A nanobody against an Acinetobacter SMI1/KNR4 family protein

The surface covered by the nanobody on this Acinetobacter SMI1/KNR4 family protein consisted mostly of loops rich in tyrosine and aspartate, next to a helical stretch of hydrophobic and acidic residues. All structures and changes in binding described here were computed, and none was checked by experiment.

Target sequence: MVECISNSIGKALVEKGSSLNSFFKLSVNYDYGYNYDYALIVGEKYFILGGFVKNNCLYYYIYDDYVRVVPTILFDIEKYCLNNDMSFYIDNNQGGCLGVVFNPLNKIDYWYEKYLDEDVDVVEIVNNIINLEL

Starting nanobody: QVQLVESGGGLVQPRGSLRLSCAASGFRLRHLLVSWYRQAPGKEREMVSTIHARKKRTNYSDSVKGRFTISRDNAKNTVYLHMNSLKPEDTAVYYCNAPFAFVFPWGQGTQVTVSS

Predicted complex (target, then binder):
């Protein structure tokens, strides 16, 4: 679980100031820009299913009524560590980039696209992982 | 291929109404956050409304609260923006978006023009 500190990349950059890794600062305006509102609740903690690197930008798969992709800069990530049940894999959903995700999702090609298409097996796997937090 | 297409814009009189559509093909919108944004000439793109996936949680910008309603029709794989009591300041290109990685840059949008 990680705490949300901002709804947008622009506000996150102001909140963190110069403490962010400058490499990730340069990459965070890639897809939707600094002012895009990710509709998160600041101060709320979100479950992290996995993450990936794309174009030098770090992203999480978070649970917010469904599994969503959001920039990691929106969260307080200072103390976050990989879960023992996560594995590195090639994230084909994101065009073949390096990722990490809860087992056994790491072994399912296009697991996130299948999840969004309501593939029965993938939906059940994702829901079981999320229910382990409860 | 996966695609989001905006439609339903047009020219309308003040206090008139329009319904915009955001239709998805190649994937299901049912489980996604879907947002409407708008951009007037010379201005930055701004949030208009959002609808969350499985819960009926909706958000509106202050400028449209009480006038606009966002809704989801999962059978048609479409999200709507019902715009009522339109004002000249609502004139803009309206965009829908459902962020999931790199797949959905901003589309062409649909023009809404409210005559003054």
């Amino acid at each position: 679980m990680v705490e949300c500190i901002s709804n947008s990349i622009g506000k996150a950059l102001v909140e963190k100031g110069s403490s962010l890794n400058s490499f990730f600062k340069l990459s965070v305006n890639y897809d939707y820009g600094y002012n895009y509102d990710y509709a998160l609740i600041v101060g709320e903690k979100y479950f992290i299913l996995g993450g990936f690197v794309k174009n030098n930008c770090l992203y999480y798969y978070i649970y917010d009524d469904y599994v969503r992709v959001v920039p990691t800069i929106l969260f307080d990530i200072e103390k976050y560590c990989l879960n023992n049940d996560m594995s590195f894999y090639i994230d084909n959903n994101q065009g073949g980039c390096l990722g990490v995700v809860f087992n056994p999702l790491n072994k399912i090609d296009y697991w996130y696209e299948k999840y969004l298409d309501e593939d029965v097996d993938v939906v059940e796997i994702v829901n079981n992982i999320i229910n382990l937090e409860l | 291929q996966v695609q989001l297409v905006e439609s339903g814009g047009g020219l309308v009189q003040p206090r008139g109404s329009l319904r915009l559509s955001c239709a998805a093909s190649g994937f299901r919108l049912r489980h996604l956050l879907v947002s409407w944004y708008r951009q007037a000439p010379g201005k930055e793109r701004e949030m208009v409304s959002t609808i969350h996936a499985r819960k009926k949680r909706t958000n509106y910008s202050d400028s449209v609260k009480g006038r606009f309603t966002i809704s989801r029709d999962n059978a048609k794989n479409t999200v709507y923006l019902h715009m009522n009591s339109l004002k000249p300041e609502d004139t803009a290109v309206y965009y829908c978006n459902a962020p999931f990685a790199f797949v959905f840059p901003w589309g062409q949008g649909t023009q809404v023009t409210v005559s003054s």

Residues were numbered sequentially along each chain, without an antibody numbering scheme. In the starting model, the binder's CDR1 lay against target Y66, L116, D117 and E118, while R57 in CDR2 formed a salt bridge with target D64. CDR3 and the framework residues Y37 and W106 gathered around target Y32 and Y36. Each candidate was made from the running best, initially this design, and compared with it.

The substitutions L33I in CDR1 and N97F in CDR3 weakened the modelled interaction and were discarded. Binder L33 had made a backbone hydrogen bond to target Y66, and N97 had rested on target Y32 while hydrogen-bonding to Y36. Phenylalanine has no polar side-chain group to keep that bond, but the candidate could not be placed reliably on the target, so the cause remained uncertain.

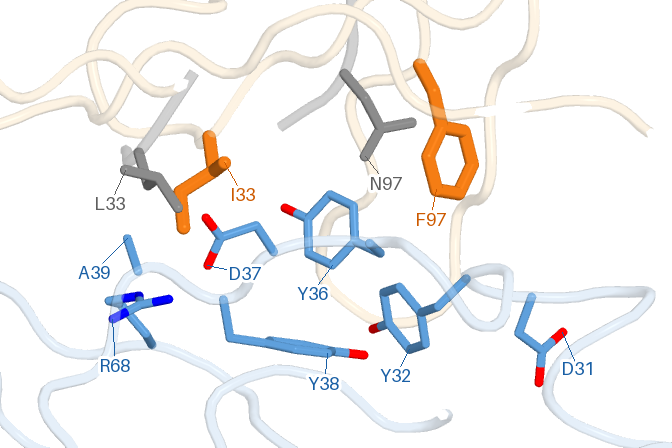
L33I and N97F near target Y32, Y36 and Y38, with old side chains in gray, new ones in orange and target residues in blue. Throughout, dashed lines are the polar contacts of just the one model drawn; only those that persist from model to model count as bonds in the text.

P99L in CDR3 left the score about level and was not kept. Proline had lain against target Y32 and Y36, whereas leucine lay against Y36 and Y38, and binder N97 added packing with target Y36. Trading one tyrosine ring for another apparently brought no net benefit.

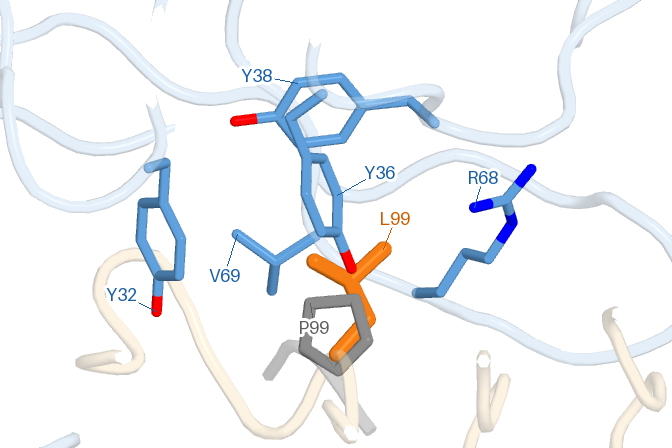
P99L beside target Y32, Y36 and Y38.

With R28N in CDR1, the modelled interaction was essentially unchanged, and the running best stood. Arginine had stretched along target D117 and E118, while the shorter asparagine only grazed D117. Despite its acidic neighbours, the arginine had formed no salt bridge, which may explain why it was dispensable.

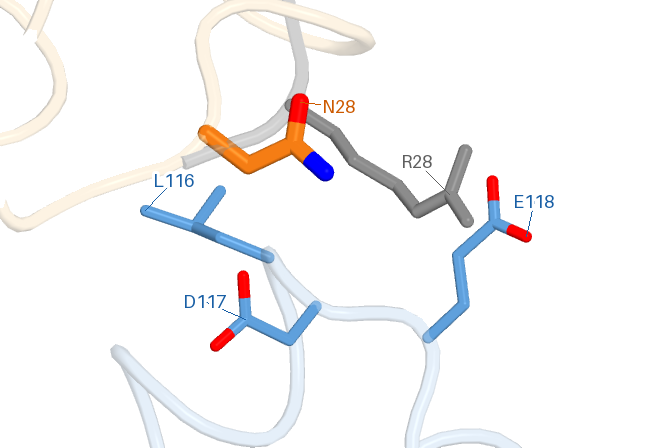
R28N near target L116, D117 and E118.

A candidate combining R30A in CDR1 with F104Y in CDR3 tied with the running best and was set aside. Alanine gave up the salt bridge to target E118, and tyrosine preserved the backbone hydrogen bond to target Y32. Unless the two substitutions offset each other, the salt bridge contributed little, as is common when water competes for the charges.

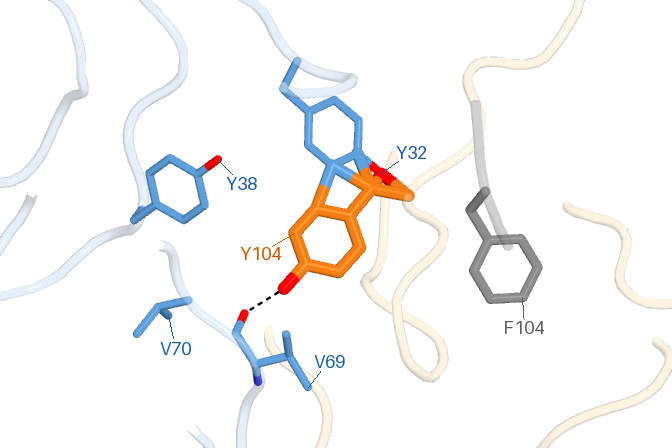
F104Y with target Y32, Y38, V69 and V70.

R30P in CDR1, together with A53H and R57N in CDR2, proved inferior by the score and was dropped. The two arginines had paired with target E118 and D64, respectively, and the alanine had just reached target Y66. Losing both positive charges against an acidic surface could have been costly, as could the rigid proline or larger histidine, but no dependable model of the complex emerged.

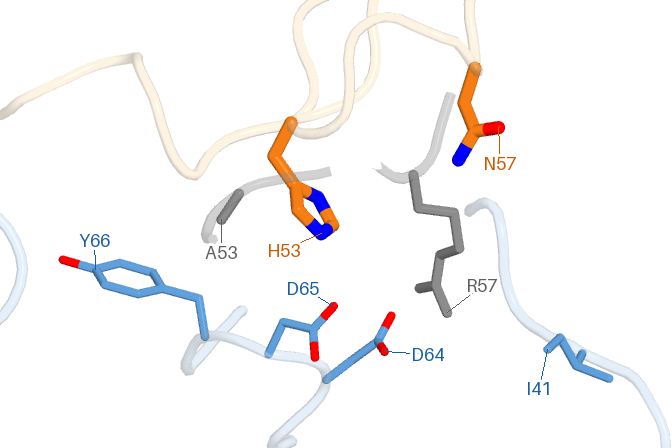
A53H and R57N near target I41, D64, D65 and Y66.

A53M alone made the modelled interaction neither stronger nor weaker and was not adopted. Alanine's slight touch on target Y66 gave way to a methionine with no lasting partner. Elsewhere, binder V103 met target K54, and binder H31 lost its hydrogen bond to target E118. The extra length seemed to go unused.

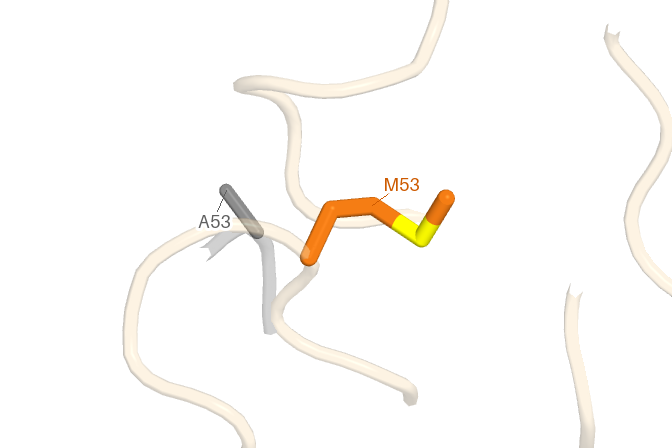
A53M with the old binder laid onto the new pose and no target residue close enough to draw.

Pairing L32I in CDR1 with A53M gave much the same score, so the starting design remained the running best. Isoleucine kept leucine's contact with target L116 but lost Y66, and methionine again found no steady partner. Binder H52 and R54 now leaned on target Y66, with R54 also hydrogen-bonding to the backbone of target D65, which may have compensated.

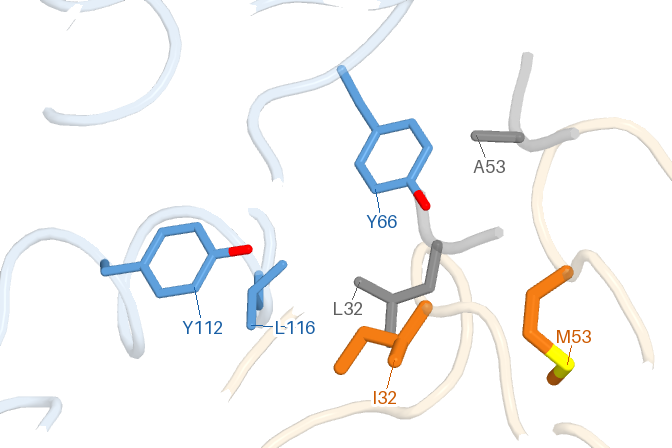
L32I and A53M with target Y66, Y112 and L116.

R54G in CDR2 and F104P in CDR3 made the modelled interaction far stronger, and this candidate became the running best. Neither new residue held a steady contact, although arginine had brushed target D65 and phenylalanine had made a backbone hydrogen bond to target Y32. The gains lay elsewhere: binder L33 settled against target Y38, binder N97 against target Y36, and binder A98 made a backbone hydrogen bond to target Y32. Glycine frees a backbone and proline restricts it, so the loops may have seated themselves more favorably. Neither substitution could be credited alone.

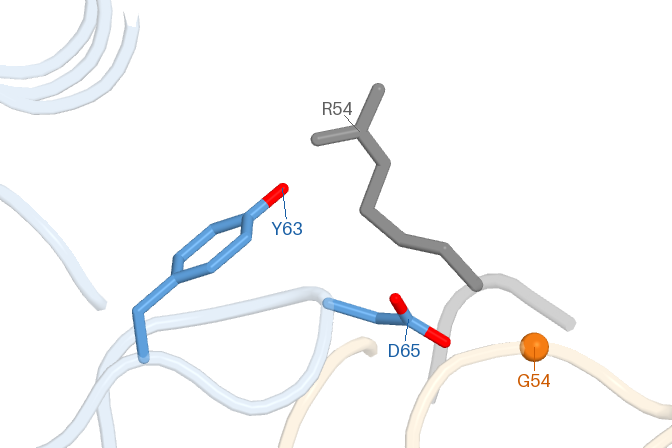
R54G near target Y63 and D65.

H31K in CDR1 was superior by the score and was carried forward. Histidine had engaged target Y66 through packing and a backbone hydrogen bond, and had also hydrogen-bonded to target E118. Lysine instead lay against target Y66, Y115 and L116. Its flexible hydrocarbon stem probably suited this hydrophobic patch, with a positive tip compatible with the acidic surroundings.

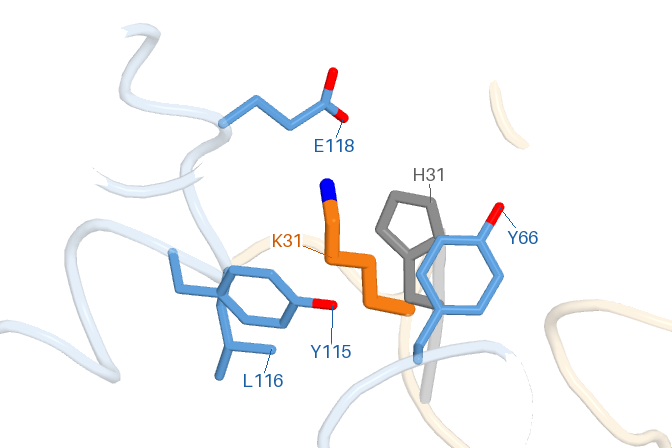
H31K among target Y66, Y115, L116 and E118.

With R28K, T50V and N97G, one in each CDR, the modelled interaction became far weaker, and all three were rejected. Lysine only skimmed target L116 and D117, where arginine had rested on D117 and E118, and position 50 exchanged a marginal contact with target A39 for one with D37. Glycine lost the hydrogen bond to target Y36 and most of the packing on Y32 and Y36. Despite some gains elsewhere, binder K31 also left target Y115 and L116. Removal of the asparagine was a plausible cause, though it was not isolated.

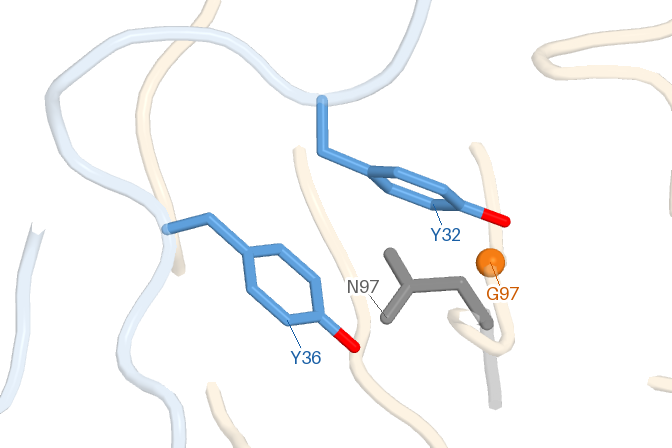
N97G beside target Y32 and Y36.

K31F was inferior by the score, so lysine stayed. The ring retained contact with target Y66, Y115 and L116 and added E118, but binder R28 lost target E118 and binder K55 lost its backbone hydrogen bond to target D65. Since histidine had also fared less well than lysine, the site appeared to prefer a flexible cation to a ring.

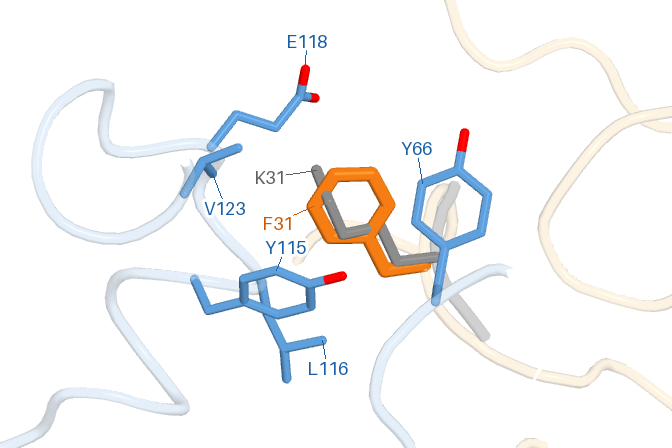
K31F among target Y66, Y115, L116, E118 and V123.

G54M weakened the modelled interaction and was not retained. Methionine pressed against target D65 and Y66, which glycine had scarcely reached, and binder K31 and W106 gained contacts with target E118 and Y32, respectively. However, the backbone hydrogen bond between binder K55 and target D65 disappeared, as did the contact of binder R28 with target E118. A loop shape allowed by glycine may have mattered more than added packing.

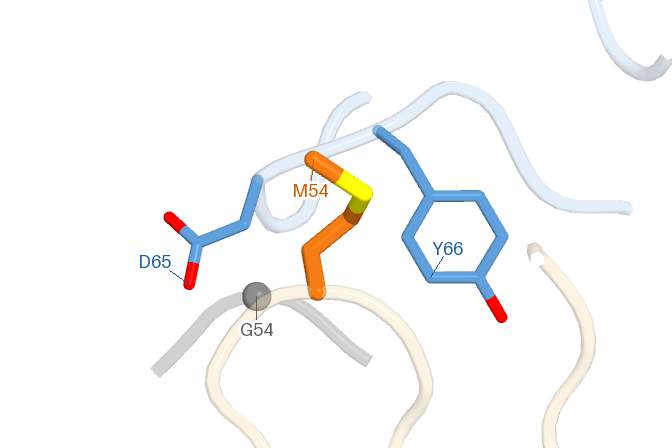
G54M beside target D65 and Y66.

The CDR3 substitutions F100R and A101G made no appreciable difference to the score and were left behind. Phenylalanine had touched target V69 and made a backbone hydrogen bond to Y32, whereas arginine touched target L116 and made one to Q94. The glycine added a backbone hydrogen bond to target K54, while binder A98 lost its own to target Y32. The loop seemed to have exchanged contacts of similar worth.

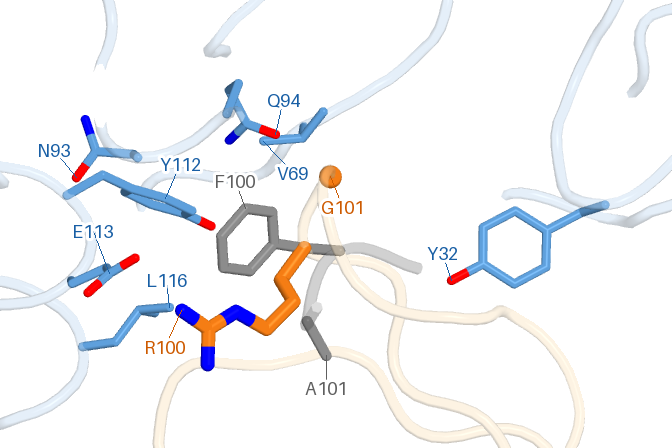
F100R and A101G with target Y32, V69, Q94 and L116.

Combining R28L, F100R and F102P strengthened the modelled interaction and gave a new running best. Leucine preserved the packing against target D117 and E118, and proline gave up phenylalanine's contacts with target N93 and E113. Binder R100 again reached target L116, this time also forming a salt bridge with D117. Binder H52 and R57 gained hydrogen bonds to the target backbone at D64 and A39, respectively, although binder S35, K55 and N97 each lost a contact. The salt bridge may have helped, but F100R had brought no gain alongside A101G, so any benefit appeared to depend on context.

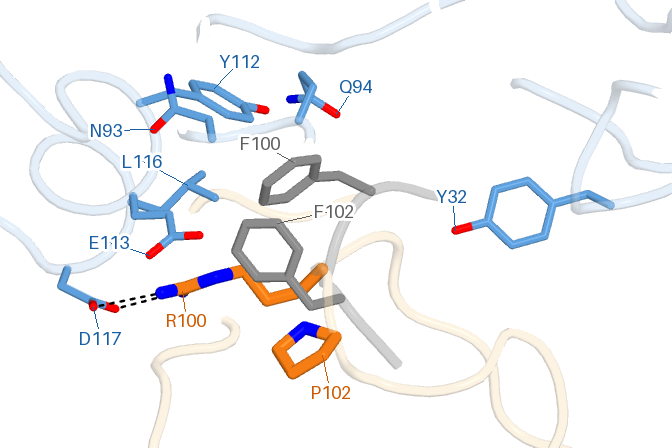
F100R and F102P near target N93, E113, L116 and D117.

After V34L in CDR1, the modelled interaction was about as strong as before, and valine was kept. Neither side chain engaged the target steadily. A new contact between binder L33 and target R68 apparently counted for little.

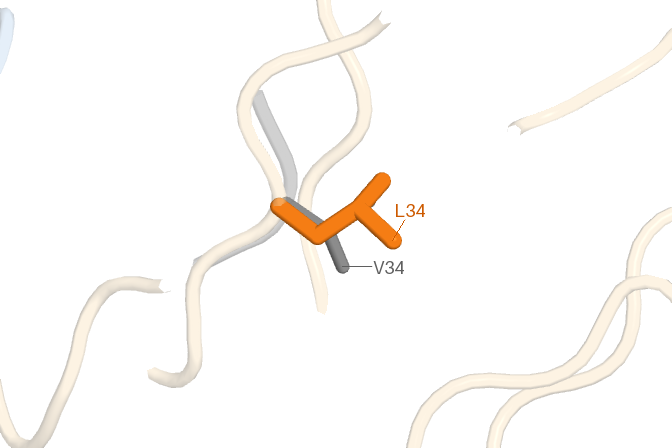
V34L, with no target residue near enough to be shown.

L29I in CDR1 with P99L in CDR3 was inferior by the score and was discarded. Position 29 had no stable contact in either form. Leucine at 99 extended proline's packing from target Y32 to Y36 and Y38, but binder K31 lost target Y115 and L116, along with the salt bridge it had by then formed with E118. That loss may have outweighed the local gain. P99L alone had been neutral in the starting design, so either L29I or the changed background could have been responsible.

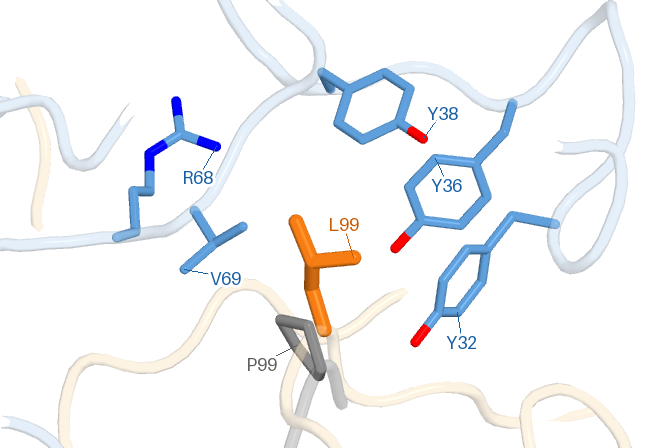
P99L among target Y32, Y36, Y38, R68 and V69.

L28G scored about level with the running best and was not taken up. Glycine abandoned leucine's contacts with target D117 and E118. Among other shifts, binder K31 lost target Y66 and traded its E118 salt bridge for packing, while binder M47 and T50 reached target D37 and A39. As with R28N, the side chain at this position seemed to matter little.

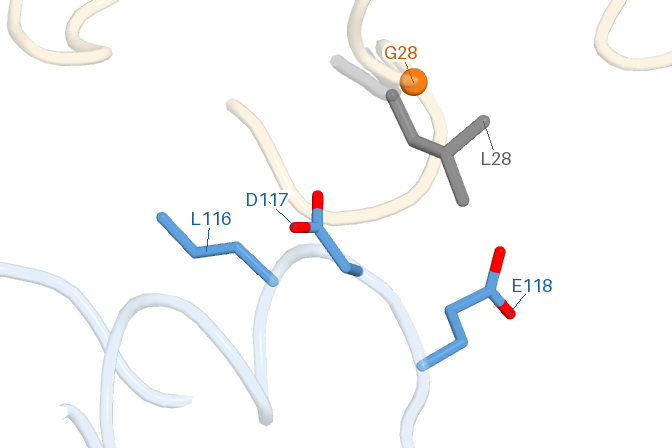
L28G near target L116, D117 and E118.

The best design overall carried R28L, H31K, R54G, F100R, F102P and F104P. It was far superior to the start by the score, and its interface was predicted with moderate confidence.

Final nanobody: QVQLVESGGGLVQPRGSLRLSCAASGFLLRKLLVSWYRQAPGKEREMVSTIHAGKKRTNYSDSVKGRFTISRDNAKNTVYLHMNSLKPEDTAVYYCNAPRAPVPPWGQGTQVTVSS

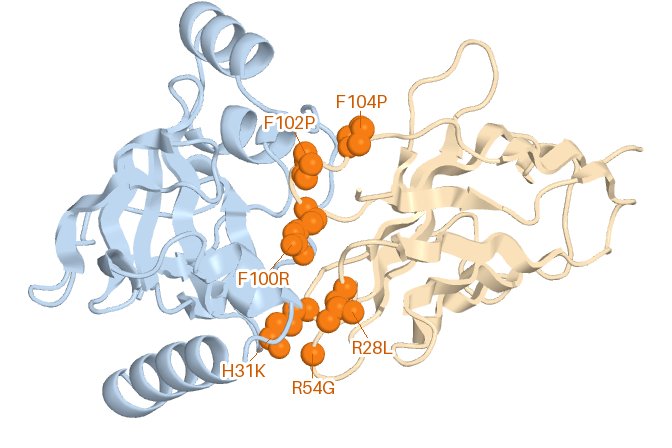
The whole final complex, with the target in pale blue, the binder in pale orange and side chains that differ from the start as orange spheres.

The predictions favored a binder that covered the target's tyrosines and brought flexible positive side chains to the acids around them. On the helical side, lysine was preferred at binder position 31, where it spanned target Y66, Y115 and L116 and paired with E118. Binder L32 and R100 also covered target L116, and the arginine paired with target D117. In CDR2, H52, K55 and R57 supplied polar and charged partners for target D64 and D65. Binder L33 lay on target Y38 and A39, while the rings of binder Y37, P99, P105 and W106 and the hydrogen-bonding amide of N97 engaged target Y32 or Y36.

The predictions also favored glycine at binder position 54 and combinations containing proline at 102 and 104, possibly for their effect on loop shape, while position 28 tolerated varied side chains. They argued against a ring at 31, a long side chain at 54, and combinations that removed N97 or both R30 and R57. Added hydrophobic bulk brought no predicted benefit when established contacts were lost elsewhere.